# Mutations at the interface between a nanobody and TusD

The surface covered by the starting nanobody joined loops near the target's N terminus and in the middle of its chain to neighbouring strands and helices, mixing nonpolar patches with polar and acidic side chains. The target was the sulfurtransferase complex subunit TusD from Psychrobacter. All structures and binding effects described here were computed, and none was measured.

Target sequence: MTTTTPLLLITADPSHPLAHLALRYARAYLNGAANSDDIDHTDTNSTGTGGSDNATSEQPLLNVFFYGDSAHIANRLRWQSADQLDLTKEWQSLAEQYQLPLPVCVSTALSRGVSDVDNSSRHQLDGTNLATGFTLVGLSELAMMMQDDCRLIQF

Starting nanobody sequence: QVQLQESGGGLVQAGGSLRLSCAASRSTFLFSPVNWYRQPPGMQRELVATINVMDTINYADSVKGRFTISRDRARNTVYLQMNSLKPEDTGVYYCNAQGPVGRGGGYVDYWGQGTQVTVSS

Computed backbone of the complex, before any changes:
């Protein structure tokens, strides 16, 4: 059996234990995979060639998708006391460290009051609160991730 | 597969402005770091500007204050606004996107075909 890319479908709201488990899973998986002896770091130095065929891999190590109540994780205005783990900042840290995309279902984000500049302009909403690193996308993006031969894990 | 298409190049007099666009065929790419490179005539390709996953922006010293990179996620497009152009800015401009760490351990790299920018004195 060939290894397939996990897709973490994150649905639990920020107060739910599953939301924290999703973060822990992602961090552990990325740290373990990035430190594997199978990783050839010299392949990331493909410069000066121009053209589309220099990629060393066509699939990422991990995909994540935020759907439903987990959209609140992408709200930069969500207050969190200083003595508790801030899931928004923790996901932003992973995104920066691993260049991990953080797509969020646009319809479930908007219905929960989480929006960016483009969607607030389109829907005449008074403000924006999408945290940096998160991106509002259509559900078709999730469908394409599932068609790419993934191992789905739902939180 | 992700495909990138640059546009907006051309001939312009020194001191003029151009706006380059890089459009992606899939929105997934626009979550990724995006870079602009240029290749001056007879020289190696050099980095011009970057915008990472967190929208942190960096510029080469030679273009700071004159060039501005921006990203329009709704249109799957990254722009490079080039003002106060100099003949030294002449070259082929490429957009490049780096995906997350891939199964082979390296980043997934995507490149456009490039757009020519010529700045006359």

Residues are numbered sequentially along each chain, without an antibody numbering scheme. Every mutation was in the binder, and each mutant was compared with the baseline, the best design up to that point.

## 1. Thr28→Ser + Arg103→Thr

With Thr28→Ser + Arg103→Thr in place, the nanobody was predicted to bind less well, and no reliable complex emerged. In CDR1, Thr28 had only grazed target Glu141, whereas Arg103 in CDR3 had hydrogen-bonded to target Thr3, Thr4, Thr5 and Gln59. Threonine probably lacked that reach, although neither mutation was tested alone.

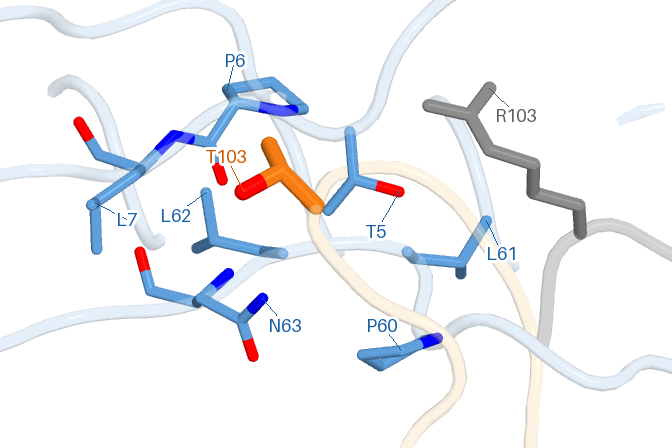
Arg103→Thr overlaid on the baseline pose near target Thr5, Pro60 and Leu61, with the old side chain gray, the new one orange and target residues blue. Here and below, any dashes link polar atoms that lie close in one sampled model; some don't hold up in repeat predictions, and the text doesn't count them.

## 2. Val101→Ala + Gly104→Glu + Gly105→Ser

Val101→Ala + Gly104→Glu + Gly105→Ser was evaluated, and the prediction was unfavorable, with no dependable binding geometry. Binder Val101 had rested against target Leu61, sharing a backbone hydrogen bond, while the CDR3 glycines skirted the acidic stretch around target Asp40. Reduced nonpolar contact or charge repulsion could have been responsible.

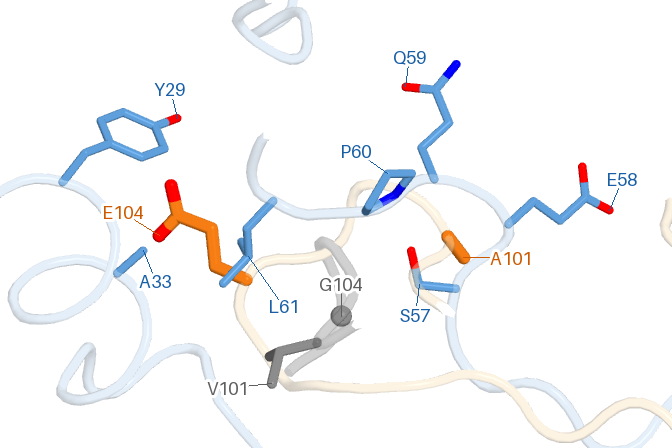
Val101→Ala + Gly104→Glu overlaid on the baseline pose near target Glu58, Gln59 and Leu61.

## 3. Ser27→Asp + Pro100→Leu + Arg103→Tyr + Gly104→Asn

Relative to the baseline, Ser27→Asp + Pro100→Leu + Arg103→Tyr + Gly104→Asn gave a poorer predicted binder, which could not be placed with confidence. Binder Ser27 had hydrogen-bonded to target Glu141, which an aspartate might repel. The mutant also replaced Arg103 and the proline lying against target Pro60 and Pro101, leaving the cause unresolved.

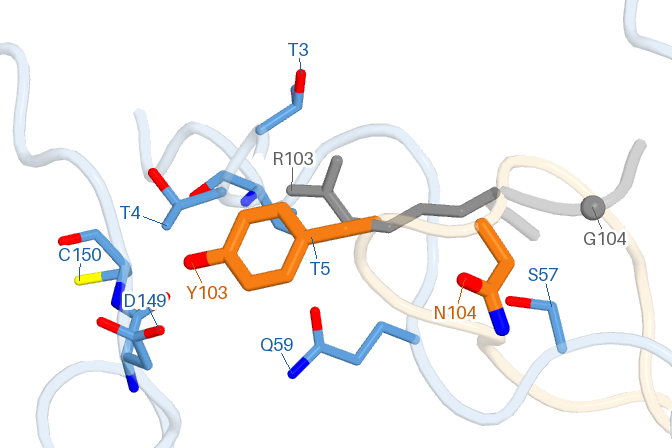
Arg103→Tyr + Gly104→Asn overlaid on the baseline pose near target Thr3, Thr4, Thr5 and Gln59.

## 4. Ser27→Tyr + Phe31→Arg + Arg103→Val

Carrying Ser27→Tyr + Phe31→Arg + Arg103→Val, the nanobody was expected to bind worse, and its position was uncertain. Binder Phe31 had covered target Pro101, Pro103, Thr135 and Val137, a largely nonpolar patch that seemed ill suited to arginine. The side chains hydrogen-bonding at binder positions 27 and 103 were replaced too, so the starting design remained the baseline.

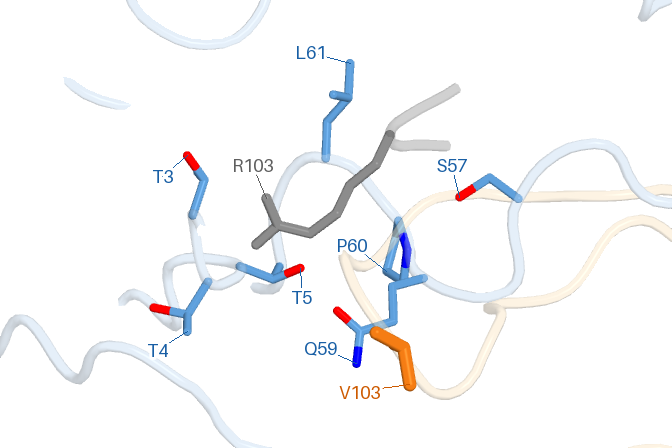
Arg103→Val overlaid on the baseline pose near target Thr4, Thr5 and Gln59.

## 5. Ser27→Asn + Gly99→Gln + Pro100→Arg

The computed verdict on Ser27→Asn + Gly99→Gln + Pro100→Arg was favorable, and this mutant became the baseline. Binder Asn27 kept the hydrogen bond to target Glu141 and added side-chain contact, while the new glutamine only brushed target Pro60. As the nanobody repositioned, Arg100 took over target Leu61 from binder Val101. Arginine's long aliphatic stem plausibly suited leucine, but no single mutation could be credited.

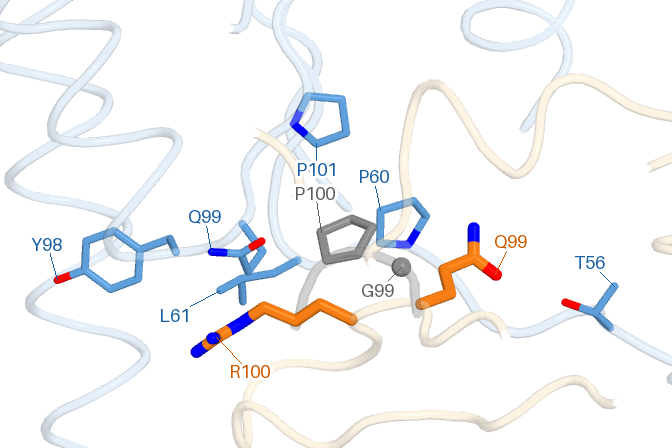
Pro100→Arg + Gly99→Gln near target Pro60, Leu61 and Gln99.

## 6. Val53→Asn + Gly102→Arg

Against this baseline, Val53→Asn + Gly102→Arg produced a better predicted binder and was carried forward. In CDR2, Asn53 stayed against target Gln99 but exchanged valine's backbone hydrogen bond there for a bond to the backbone of target Ala95. Binder Arg102 preserved glycine's backbone pairing with target Gln59, added hydrogen bonds to the Thr3 and Thr4 backbone, and lay along Thr5 and Leu61. Either new polar side chain could have helped.

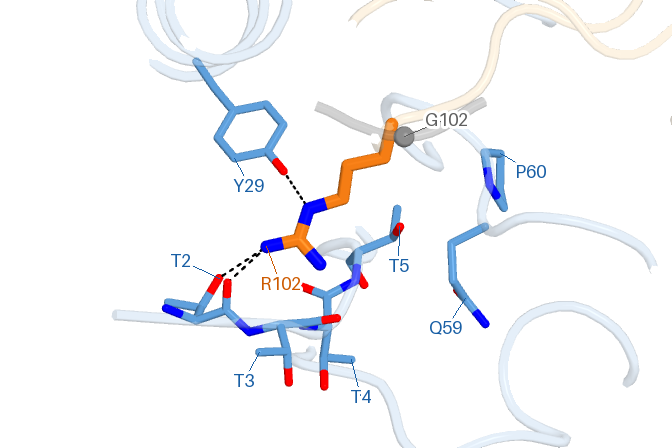
Gly102→Arg near target Thr3, Thr4, Thr5 and Gln59.

## 7. Arg100→Glu

With Arg100→Glu, predicted binding was far worse, and no credible complex was obtained. Binder Arg100 had leaned on target Leu61. Glutamate shortened the side chain and reversed its charge, which probably suited neither the leucine nor this generally acidic target.

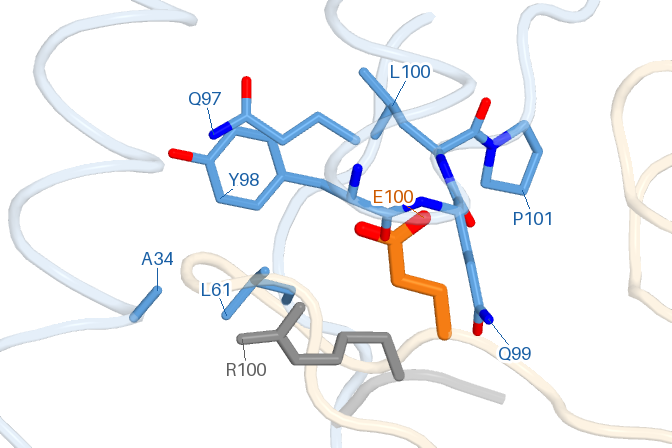
Arg100→Glu overlaid on the baseline pose near target Leu61, Tyr98 and Gln99.

## 8. Gln98→Arg + Gly104→Val

Gln98→Arg + Gly104→Val was assessed as roughly neutral for predicted binding and was not retained. The original CDR3 residues had only skimmed the target, at Gln99 and around Asp38 respectively, and neither replacement held a persistent contact. Both positions appeared peripheral.

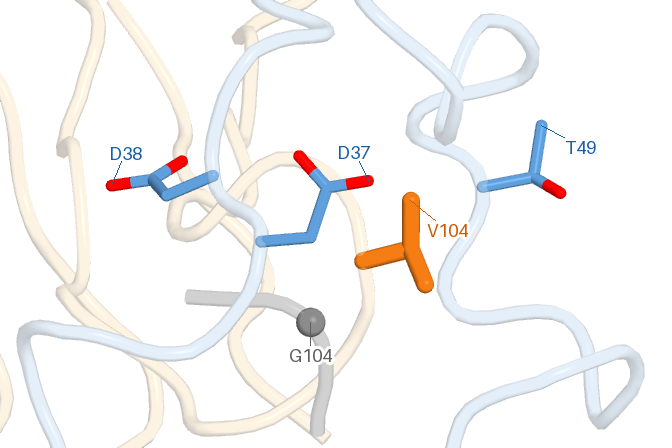
Gly104→Val near target Asp37, Asp38 and Thr49.

## 9. Leu30→Tyr

Compared with the baseline, Leu30→Tyr yielded a far better predicted binder, which replaced it. Leucine had made no lasting contact, whereas Tyr30 hydrogen-bonded to Glu141 on a target helix. CDR1 also resettled: binder Phe29 gained contact with target Pro101, Pro103 and Thr135, while Phe31 left Thr135 and Val137. The tyrosine hydroxyl, a good donor to carboxylates, may have anchored this arrangement.

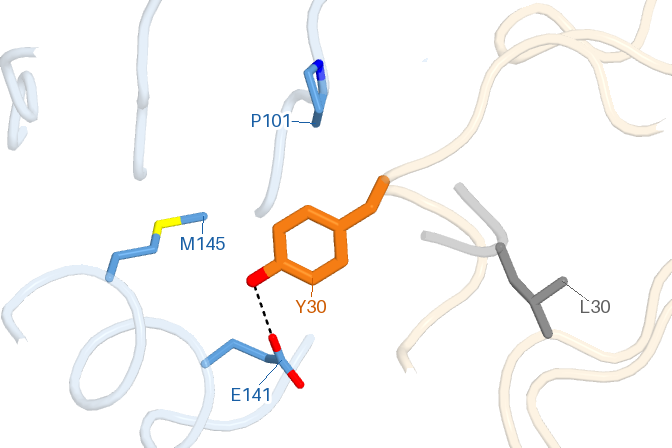
Leu30→Tyr near target Pro101, Glu141 and Met145, with the old binder overlaid on the new pose.

## 10. Phe29→Val + Asp55→Glu + Gly104→Ser + Tyr107→Phe

With Phe29→Val + Asp55→Glu + Gly104→Ser + Tyr107→Phe, modelled binding improved, establishing a new baseline. Binder Val29 kept only target Pro101 and Thr135 from phenylalanine's broader footprint, and Phe107 remained against target Gln99 without tyrosine's hydrogen bond. Binder Glu55 and Ser104 stayed marginal, while framework Arg73 gained contact with target Thr135. These contacts did not readily explain the improvement.

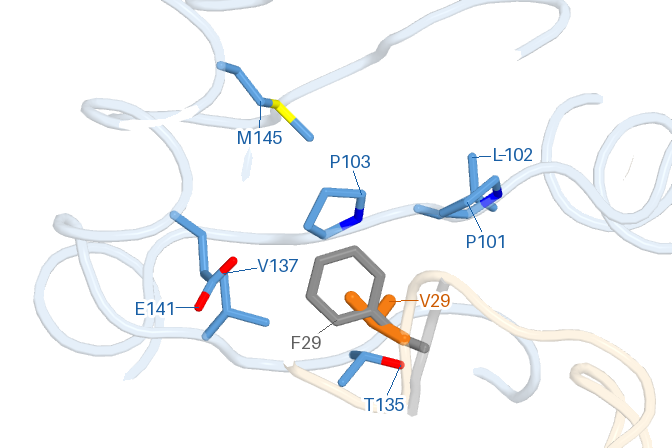
Phe29→Val near target Pro101, Thr135, Glu141 and Met145.

## 11. Asn53→Thr + Arg100→Tyr + Phe107→His

The prediction for Asn53→Thr + Arg100→Tyr + Phe107→His was strongly unfavorable. Binder Thr53 touched target Gln99 but lost the bond to Ala95. Binder Tyr100 contacted target Leu61, Tyr98 and Gln99 without arginine's hydrogen bond to Gln99, and His107 disengaged from that glutamine. The added aromatic contact apparently did not offset the combined losses.

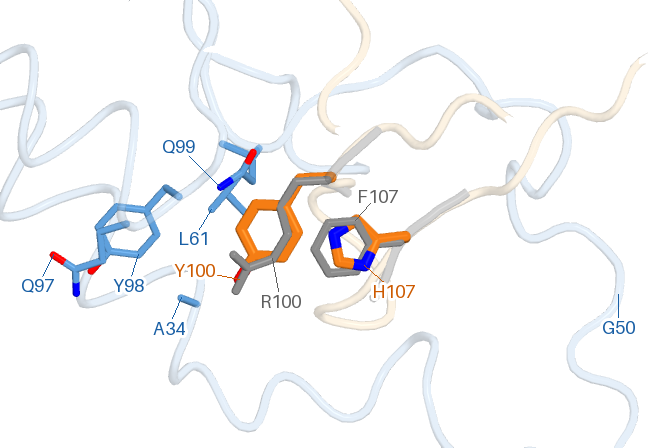
Arg100→Tyr + Phe107→His near target Leu61, Tyr98 and Gln99.

## 12. Tyr30→Phe

Relative to the baseline, Tyr30→Phe made a far poorer predicted binder. Tyrosine had hydrogen-bonded to target Glu141 and nestled against Met145, but phenylalanine maintained neither contact, and binder Val29 left target Pro101. Since only the hydroxyl was removed, its bond probably held the ring in place.

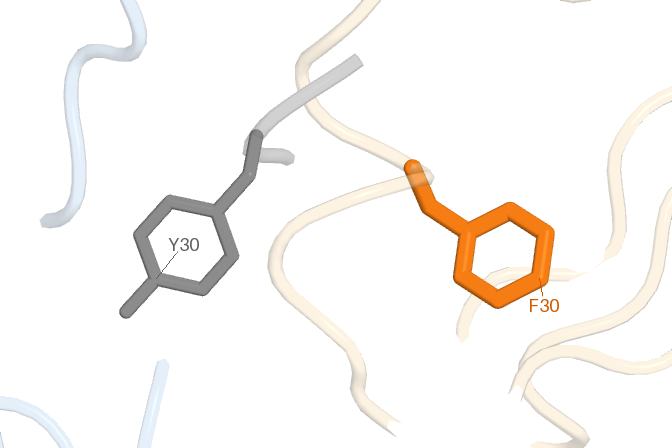
Tyr30→Phe with the old binder overlaid on the new pose and no target residue close enough to be drawn.

## 13. Tyr30→Leu

With Tyr30→Leu, the nanobody was expected to bind much more weakly. The restored leucine engaged neither target Glu141 nor Met145, and binder Phe31 returned to target Thr135 and Val137 as Val29 withdrew. Nonpolar bulk without a hydrogen-bond donor again seemed insufficient.

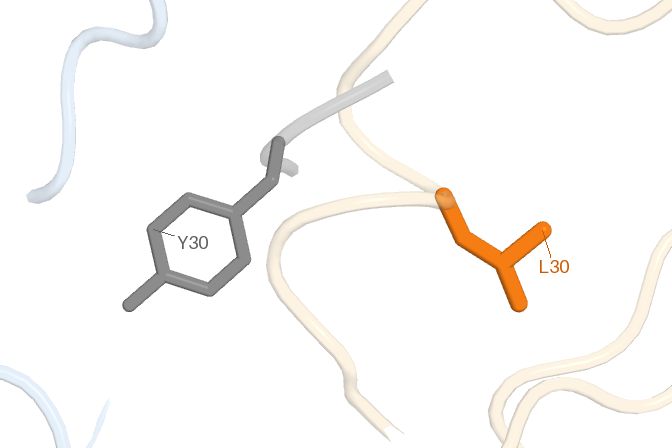
Tyr30→Leu with the old binder overlaid on the new pose and no target residue within drawing range.

## 14. Arg103→Lys + Ser104→Leu

Arg103→Lys + Ser104→Leu was judged about neutral in the modelling, leaving the baseline unchanged. Binder Arg103 had by now formed salt bridges with target Asp53 and Glu58, whereas lysine merely grazed Ser57. Binder Leu104, like serine, stayed at the fringe near target Asp37. The bridges thus appeared dispensable, at least with the positive charge retained.

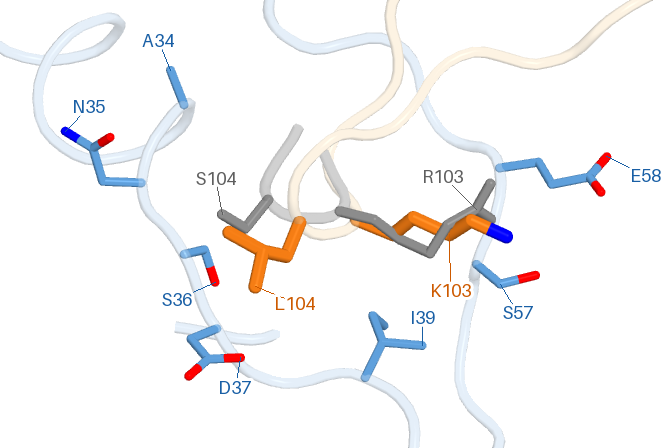
Arg103→Lys + Ser104→Leu near target Asp37, Ser57 and Glu58.

## 15. Ser32→Ala + Arg100→Met + Arg102→Asn

Against the baseline, Ser32→Ala + Arg100→Met + Arg102→Asn gave a much poorer predicted binder. Binder Ala32 loosened serine's contact with target Gln99, and Met100 kept target Leu61 but lost the hydrogen bond to Gln99. Binder Asn102 scarcely reached Leu61 and gave up arginine's bonds to target Thr5 and Gln59. Weakening both CDR3 attachments together was a plausible cause.

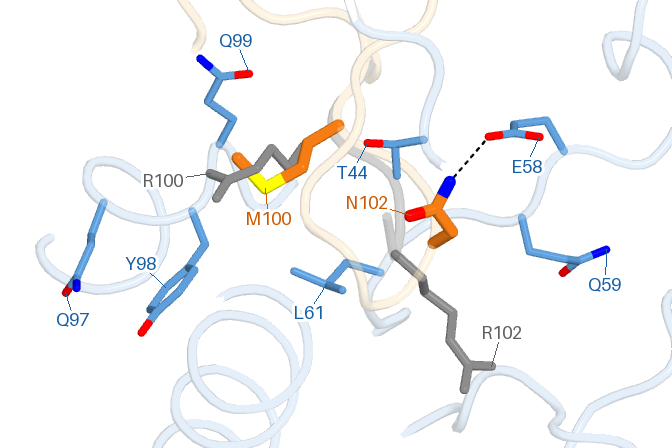
Arg102→Asn + Arg100→Met near target Gln59, Leu61 and Gln99.

## 16. Tyr30→Phe + Ser32→Ala + Arg103→Leu

With Tyr30→Phe + Ser32→Ala + Arg103→Leu in place, computed binding fell sharply. Binder Phe30 lost target Glu141 and Met145, Ala32 left target Gln99, and Leu103 traded the salt bridges for contact with target Ser57. Tyr30→Phe alone had caused a large predicted decline, so the other mutations' effects remained unclear.

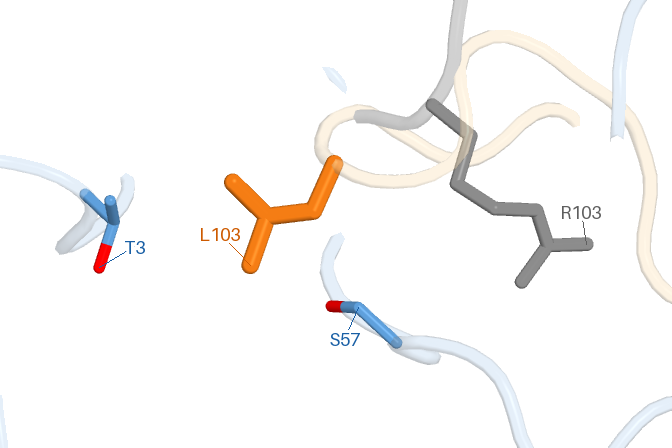
Arg103→Leu near target Thr3 and Ser57, with the old binder overlaid on the new pose.

## 17. Asn53→Val + Arg103→Leu + Ser104→Ile

Asn53→Val + Arg103→Leu + Ser104→Ile was evaluated, and the predicted effect was strongly unfavorable. Binder Val53 touched target Ala95 and Gln99 but lacked asparagine's hydrogen bond. Binder Leu103 forfeited the charge pairing, Ile104 only brushed target Asp37 and Asp38, and Arg100 lost its bond to target Gln99. Nonpolar side chains seemed a poor collective match for these polar surroundings.

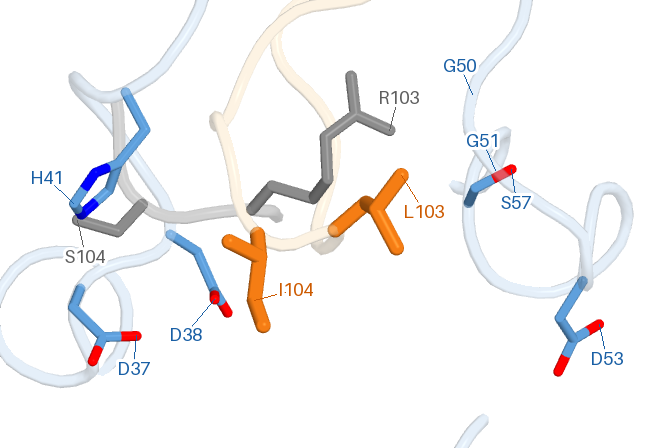
Arg103→Leu + Ser104→Ile near target Asp37, Asp53 and Ser57.

## The final design and the preferences of the target

The best design was mutant 10, which also carried the mutations of mutants 5, 6 and 9. It was predicted to bind far better than the starting nanobody, with a confidently modelled interface.

Final nanobody sequence: QVQLQESGGGLVQAGGSLRLSCAASRNTVYFSPVNWYRQPPGMQRELVATINNMETINYADSVKGRFTISRDRARNTVYLQMNSLKPEDTGVYYCNAQQRVRRSGGFVDYWGQGTQVTVSS

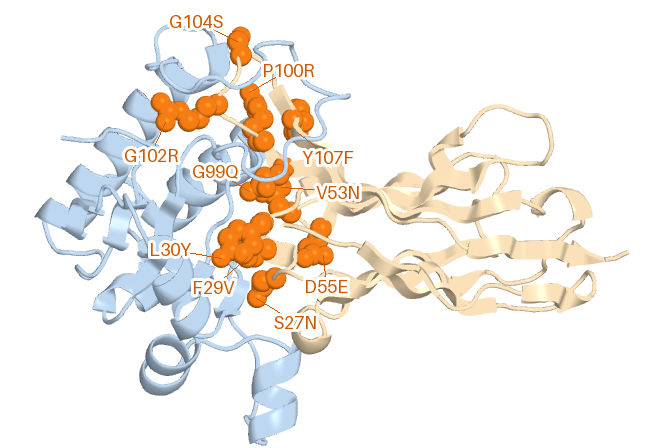
The final complex, with the target pale blue, the binder pale orange and side chains differing from the start shown as orange spheres.

The predictions most clearly favored tyrosine at binder position 30, bonding to target Glu141 beside Met145, and a long, positive arginine at position 100, spanning target Leu61 and Gln99. Evidence from combined mutations also favored Arg102 along target Gln59 to Leu61, Asn53 at the target Ala95 backbone, and a positive residue at position 103. Binder Val29 covered target Pro101 and Thr135, while Ser32 and Phe107 flanked target Gln99. Binder Met54, against target Gln92 and Glu96, and Arg73, at target Thr135, contributed contacts but were never varied, and position 104 appeared comparatively tolerant.

The computed results argued against purely nonpolar residues at binder position 30 and an acid at position 100. Less directly, they disfavored trading the hydrogen-bonding or positive side chains at positions 53, 102 and 103 for shorter or nonpolar ones.